Q: The target is a tetracyclin repressor-like C-terminal domain-containing protein from Streptomycetaceae.

Target sequence: MGYPFQSADRSRTLWDPALSVGQTYVALARKVGEQYGLPTGLTENERLGGSDVDLTVFQQFTQGVYDRYCSTNNFVLHGLLRGLLLTSIVILEKGGGSVARNHQWEGGLLDDLDAYVRAMWTD

Starting minibinder: MYEEMKNALKEIAKEYGVSDEQFEEALTVVFLQAILAFGNKLPDDFELDDDVTNEEIFNALAGDDPEEMAEDMAEMMRNMLEDYFEHHHH

Predicted complex (target, then binder):
Amino acid sequence: MGYPFQSADRSRTLWDPALSVGQTYVALARKVGEQYGLPTGLTENERLGGSDVDLTVFQQFTQGVYDRYCSTNNFVLHGLLRGLLLTSIVILEKGGGSVARNHQWEGGLLDDLDAYVRAMWTD
Amino acid sequence: MYEEMKNALKEIAKEYGVSDEQFEEALTVVFLQAILAFGNKLPDDFELDDDVTNEEIFNALAGDDPEEMAEDMAEMMRNMLEDYFEHHHH
């Protein structure tokens, strides 16, 4: 049994990781959101499991994380935000959204994004 | 395979001038990235508690192909460090 991330209308499953992985992502996203004043758009579904994703709010969250990732000078925070960012972009793009790419985005980040997509996909 | 993988990541970090102390921090965040990216390979009941070791996580992520996982994590380390240092060099 996984931890499904579903669009708010439940028409699409955006990501369906193992339970502990999904719980870890949500905890990280909420903690980062609290630190930066960014609502996540994630609502845990205690009855069905997993989270419902408000894609409008989640797009703003993902953009905020991207902007913070691009502006931080702290080595550890940069790596932490990179993992959160790439995972969030995969979820957002599955829902039809995107982030504004107004920073250097190419190269290693794109290679990592491709690896994330391959690993996180659902059929 | 864990120690071989860890040594490979350490050699990559040295290419970017990362100290031994900073390497442990880099390793921790690369493992978090791997958990997020490759977490579908973890058993549904795998516990990410305070007692779990990086070796246990690596073995669980690697499954039947530890060489492929080691290569993926090395690429993650390299890409992260390259982006970090290029980003901060203007």
């Amino acid at each position: 049994m996984g931890y499904p991330f579903q669009s708010a209308d439940r028409s699409r499953t955006l990501w369906d990781p193992a339970l502990s992985v999904g719980q870890t992502y949500v905890a990280l996203a909420r903690k980062v959101g609290e630190q930066y004043g960014l609502p996540t758009g994630l609502t845990e579904n205690e009855r069905l499991g997993g989270s419902d994703v408000d894609l409008t709010v989640f797009q703003q969250f993902t953009q905020g994380v991207y902007d913070r990732y691009c502006s931080t000078n702290n080595f550890v925070l940069h790596g932490l935000l990179r993992g959160l960012l790439l995972t969030s972009i995969v979820i957002l793009e599955k829902g039809g959204g995107s982030v504004a790419r107004n920073h250097q985005w190419e190269g290693g980040l794109l290679d990592d994004l491709d690896a994330y997509v391959r690993a996180m996909w659902t059929d | 395979m864990y120690e071989e993988m860890k040594n490979a990541l350490k050699e990559i970090a040295k290419e970017y001038g990362v100290s031994d102390e900073q390497f442990e921090e880099a390793l921790t965040v690369v493992f978090l990235q791997a958990i997020l990216a490759f977490g579908n390979k973890l058993p549904d009941d795998f516990e990410l508690d305070d007692d779990v070791t990086n070796e246990e996580i690596f073995n669980a992520l690697a499954g039947d192909d530890p060489e492929e996982m080691a290569e993926d994590m090395a690429e993650m380390m390299r890409n992260m460090l390259e982006d970090y240092f290029e980003h901060h060099h203007h």

A: The structures and binding changes discussed here are computed predictions, unconfirmed by measurement.

Q: What does the first step, L81A, do?

A: It is predicted to be tolerated, with essentially no difference. Position 81, in binder helix 4, rests against the target's Phe75 as either leucine or alanine. Binder Val18 and Met80 also move against that ring, perhaps compensating for the smaller side chain. The starting sequence remains the working design.

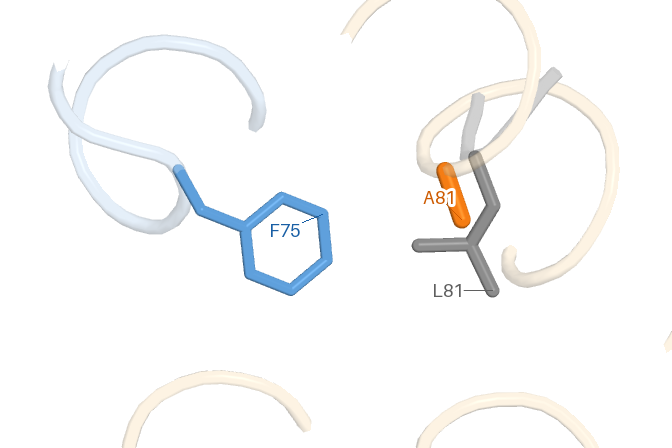
L81A beside Phe75, with the old side chain gray, the new one orange and target residues blue. These views use one predicted model apiece and draw its polar contacts as dashes; the text follows the consensus of the predictions, so the two can differ.

Q: And M80E, next door?

A: Predicted affinity decreases. Binder Met80 lies against the target's Gly79 and Arg82, while the glutamate variant cannot be placed reliably. Despite the nearby arginine, this spot probably suits a nonpolar chain better than a charge. Methionine stays.

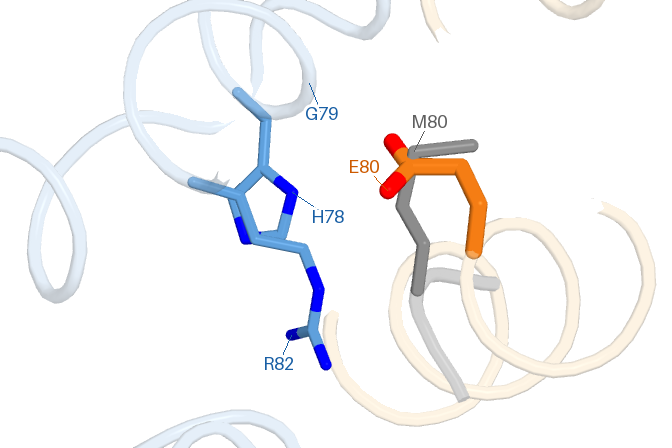
M80E with target His78, Gly79 and Arg82.

Q: How does E25H/L32R in helix 2 fare?

A: It underperforms in silico and is dropped. Binder Glu25 sits against target Val76, and binder Leu32 grazes target Thr24, Leu28 and Leu80. Arginine may fit poorly in those largely nonpolar surroundings, but the variant's placement is uncertain and either change could be responsible.

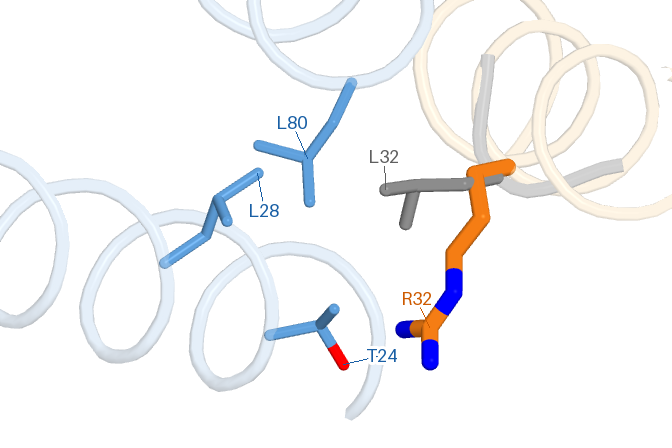
L32R laid onto the earlier design's pose, with target Thr24, Leu28 and Leu80.

Q: What about A37K?

A: Predicted affinity increases greatly. In binder helix 2, alanine reaches only the target's Tyr116, whereas lysine spans Ala115, Tyr116 and Ala119. Its long hydrocarbon stem probably covers this helical surface while leaving the charged tip hydrated. Binder Gly39 also gains a backbone hydrogen bond with target Ala18, and binder Glu75 no longer sits near the like-charged target Asp111. Binder Gln33 and Met76 lose contact with Tyr116. A37K enters the working design.

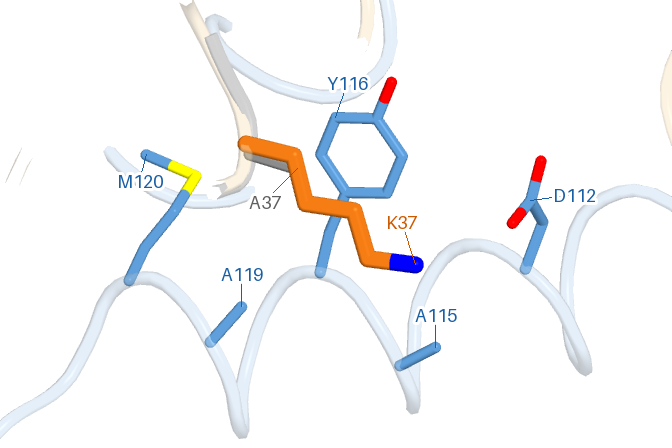
A37K with target Ala115, Tyr116 and Ala119.

Q: What follows from L36F?

A: This change is computed to be favorable and is kept. The binder's leucine contacts target Tyr25 and Gly83, and phenylalanine adds Thr24, Leu28 and Thr87. The broad ring seems to fill this hollow more completely, even though binder Ile35 eases off target Val21 and binder Asn40 off target Thr122.

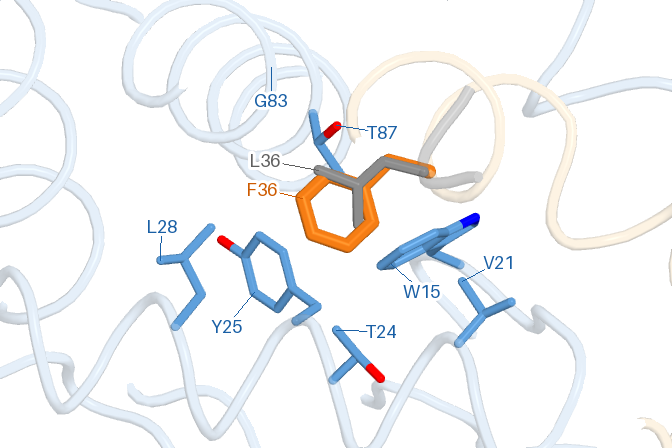
L36F among target Thr24, Tyr25, Leu28, Gly83 and Thr87.

Q: Back at position 81, what does L81E do?

A: It is predicted to be severely damaging. Glutamate loses the contact with target Phe75, and the binder shifts. Binder Gln33, Asn40 and Tyr84 lose their hydrogen bonds to the target backbone at Gly79, Ala119 and Asn73, respectively. Since alanine is tolerated, the likely problem is charge beside an aromatic ring rather than lost bulk. Leucine stays.

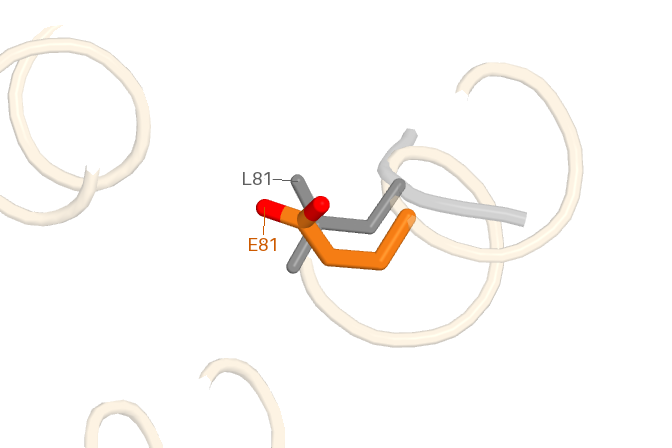
L81E, with the old binder laid onto the new pose and no target residue close enough to draw.

Q: And I35F?

A: The variant underperforms in silico, so isoleucine remains. Binder Ile35 only brushes target Val21 and Thr24, while phenylalanine presses against both and Ser20. However, binder Leu48 loses its packing on Ser20 and Val21, suggesting that the ring displaces a useful neighbor.

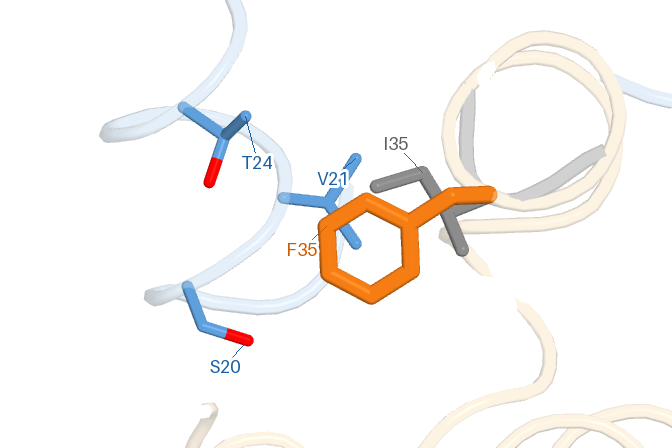
I35F with target Ser20, Val21 and Thr24.

Q: How does E11A/Q33N compare?

A: It outperforms the working design in silico, and both changes carry forward. Position 11, in binder helix 1, has no lasting target contact either way. At 33, the shorter amide keeps the hydrogen bond to target Gly79's backbone and the packing on Gly83, but leaves Arg82. Binder Asn40 gains a hydrogen bond to target Met120's backbone, while binder Phe36 leaves Gly83. The helix may settle more snugly, though neither change can be credited alone.

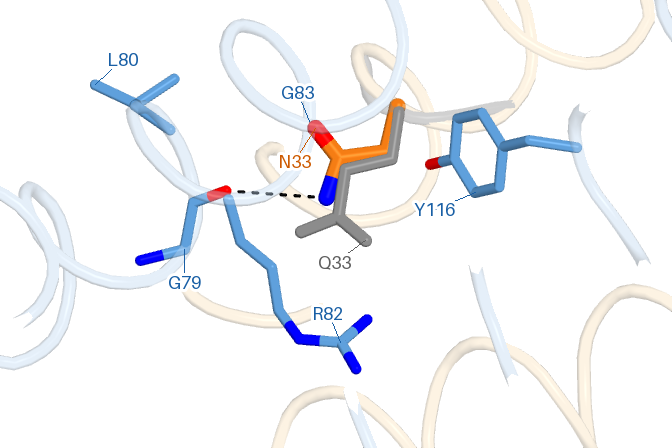
Q33N with target Gly79, Arg82 and Gly83.

Q: What happens with K37L?

A: Predicted affinity decreases sharply. Leucine retains target Tyr116 and Ala119 but misses Ala115, and binder Phe38 comes off Ala119. Greater hydrophobicity apparently cannot replace lysine's reach, so lysine stays.

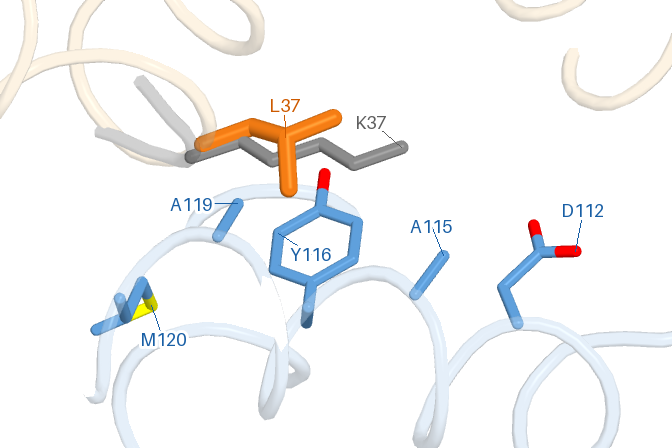
K37L with target Ala115, Tyr116 and Ala119.

Q: And K37I?

A: That is computed to be strongly unfavorable and is discarded. Of lysine's target partners, isoleucine keeps only Tyr116, and binder Asn40 loses its hydrogen bond to target Met120. A short, branched chain seems unable to lie along this surface.

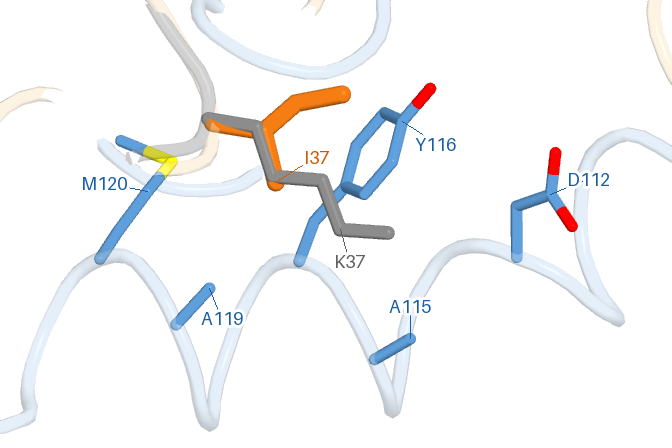
K37I with target Ala115, Tyr116, Ala119 and Met120.

Q: What is the effect of F36A?

A: Predicted affinity decreases steeply. The ring's packing against target Thr24, Tyr25, Leu28 and Thr87 gives way to glancing contacts with Trp15, Val21, Thr87 and Met120. Binder Ile35 regains target Val21, but the hollow is probably left underfilled. Phenylalanine is retained.

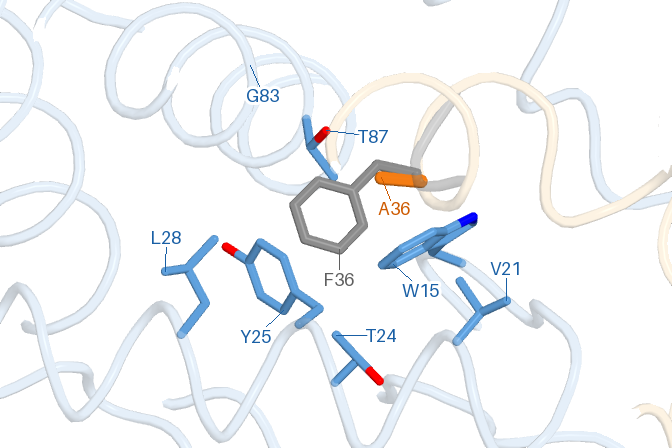
F36A among target Trp15, Thr24, Tyr25, Leu28 and Thr87.

Q: What about N79V/Y84R in helix 4?

A: The pair is predicted to be highly damaging and is rejected. Binder position 79 only skims target Arg82 and Asp112 either way. Binder Tyr84 lies against target Phe75 and His78 and hydrogen-bonds to Asn73's backbone, whereas arginine keeps only Phe75. Binder Val29 also leaves target Leu80. Losing tyrosine's ring and hydroxyl is a plausible cause, but the changes are not separated.

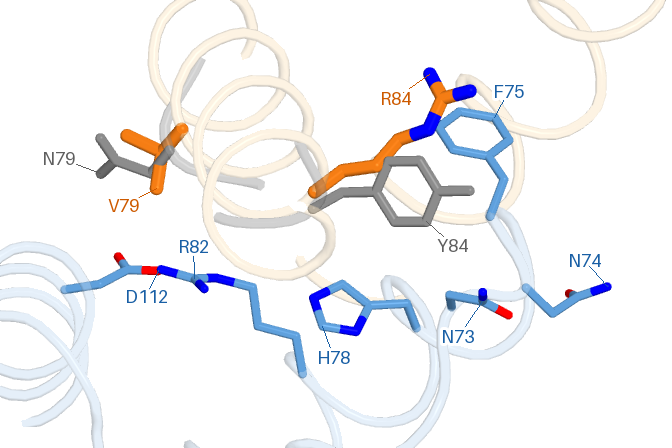
N79V/Y84R with target Asn73, Phe75, His78, Arg82 and Asp112.

Q: How does N33T do?

A: It is computed to be unfavorable, so asparagine stays. Threonine touches target Gly83 and Tyr116 but lacks the hydrogen bond to Gly79 that both amides make, probably because it is too short. Binder Val29 loses target Leu80, and new packing by binder Gln22 on target Phe75 and binder Phe36 on target Trp15 does not appear to compensate.

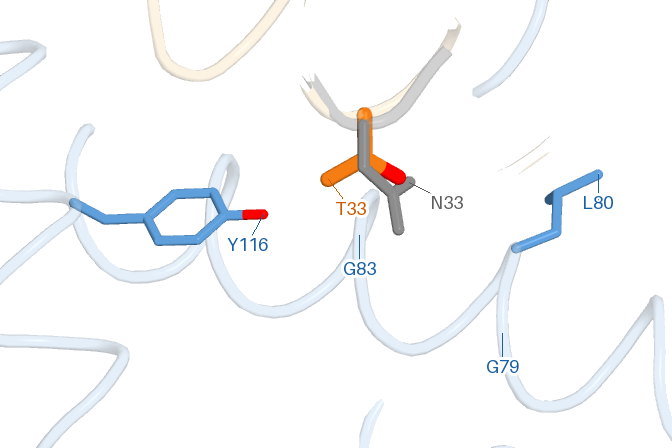
N33T with target Gly79, Gly83 and Tyr116.

Q: And K37R/L42S?

A: This underperforms by a wide margin in silico and is set aside. Arginine keeps the positive charge and contacts target Ala115 and Tyr116, but misses Ala119. Binder loop position 42 grazes target Ala18 and Val21 as either residue, and binder Asn33 gains a hydrogen bond to target Gly83's backbone. Arginine's bulkier tip may fit less well, or serine may unsettle the loop.

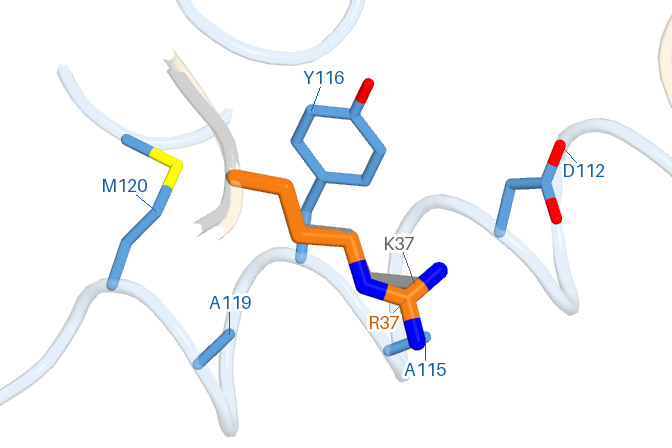
K37R with target Ala115, Tyr116 and Ala119.

Q: What does A26Q/D83L do?

A: Predicted affinity decreases drastically, and neither change is kept. Position 26, in binder helix 2, contacts target Phe75 either way. In helix 4, binder Asp83 forms a salt bridge with target Arg82, whereas leucine lies against target Gly107 and Gly108. Binder Asn33 gains a hydrogen bond to target Gly83's backbone. The lost charge pairing is the likelier cause, though glutamine may contribute.

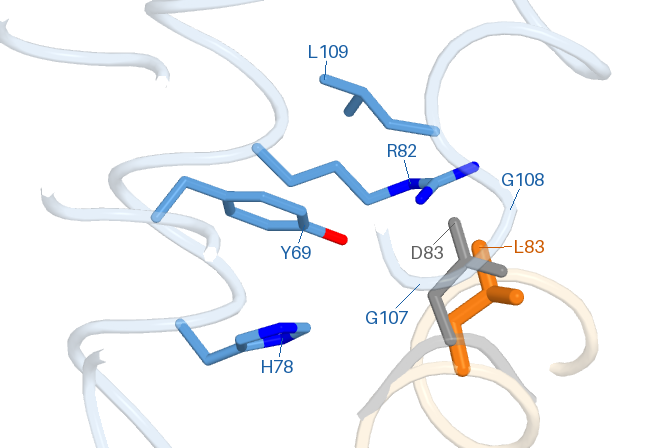
D83L with target Arg82, Gly107 and Gly108.

Q: And L48A?

A: It is predicted to be damaging, so leucine stays. From a binder loop, Leu48 covers target Ser20 and Val21. Alanine makes a backbone hydrogen bond to Ser20 but loses that packing, which appears to matter more.

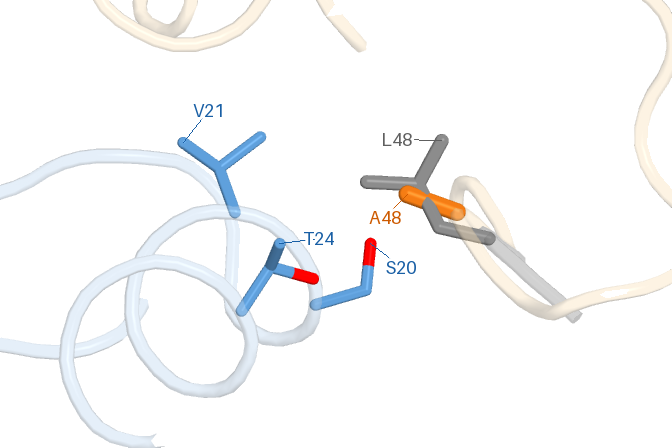
L48A with target Ser20, Val21 and Thr24.

Q: Which design is best overall?

A: The one carrying E11A/Q33N/L36F/A37K. It far outperforms the start in silico, with a confidently modelled interface.

Final sequence: MYEEMKNALKAIAKEYGVSDEQFEEALTVVFLNAIFKFGNKLPDDFELDDDVTNEEIFNALAGDDPEEMAEDMAEMMRNMLEDYFEHHHH

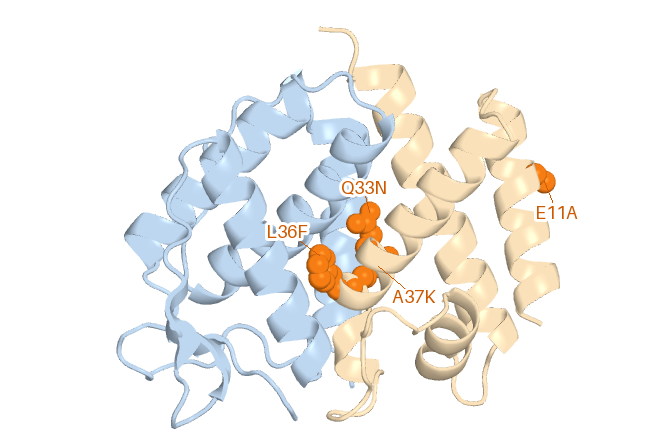
The whole final complex, with the target pale blue, the binder pale orange and side chains differing from the start as orange spheres.

Q: What does this target want from a binder?

A: On binder helix 2, the predictions favor lysine at 37 along target Ala115, Tyr116 and Ala119, a large aromatic at 36 against target Tyr25 and Leu28, and an amide at 33 reaching target Gly79's backbone. In the loop, they favor leucine at 48 over target Ser20 and Val21.

On helix 4, they favor nonpolar residues at 80 and 81, where 81 can be small. Aspartate at 83 facing target Arg82 and tyrosine at 84 beside target Phe75 and His78 also look worth keeping, though that evidence comes from paired changes.

The predictions argue against negative charge at 80 or 81, short or branched replacements at 37, threonine at 33, alanine at 36 or 48, and a ring at 35 that competes with the binder's own Leu48.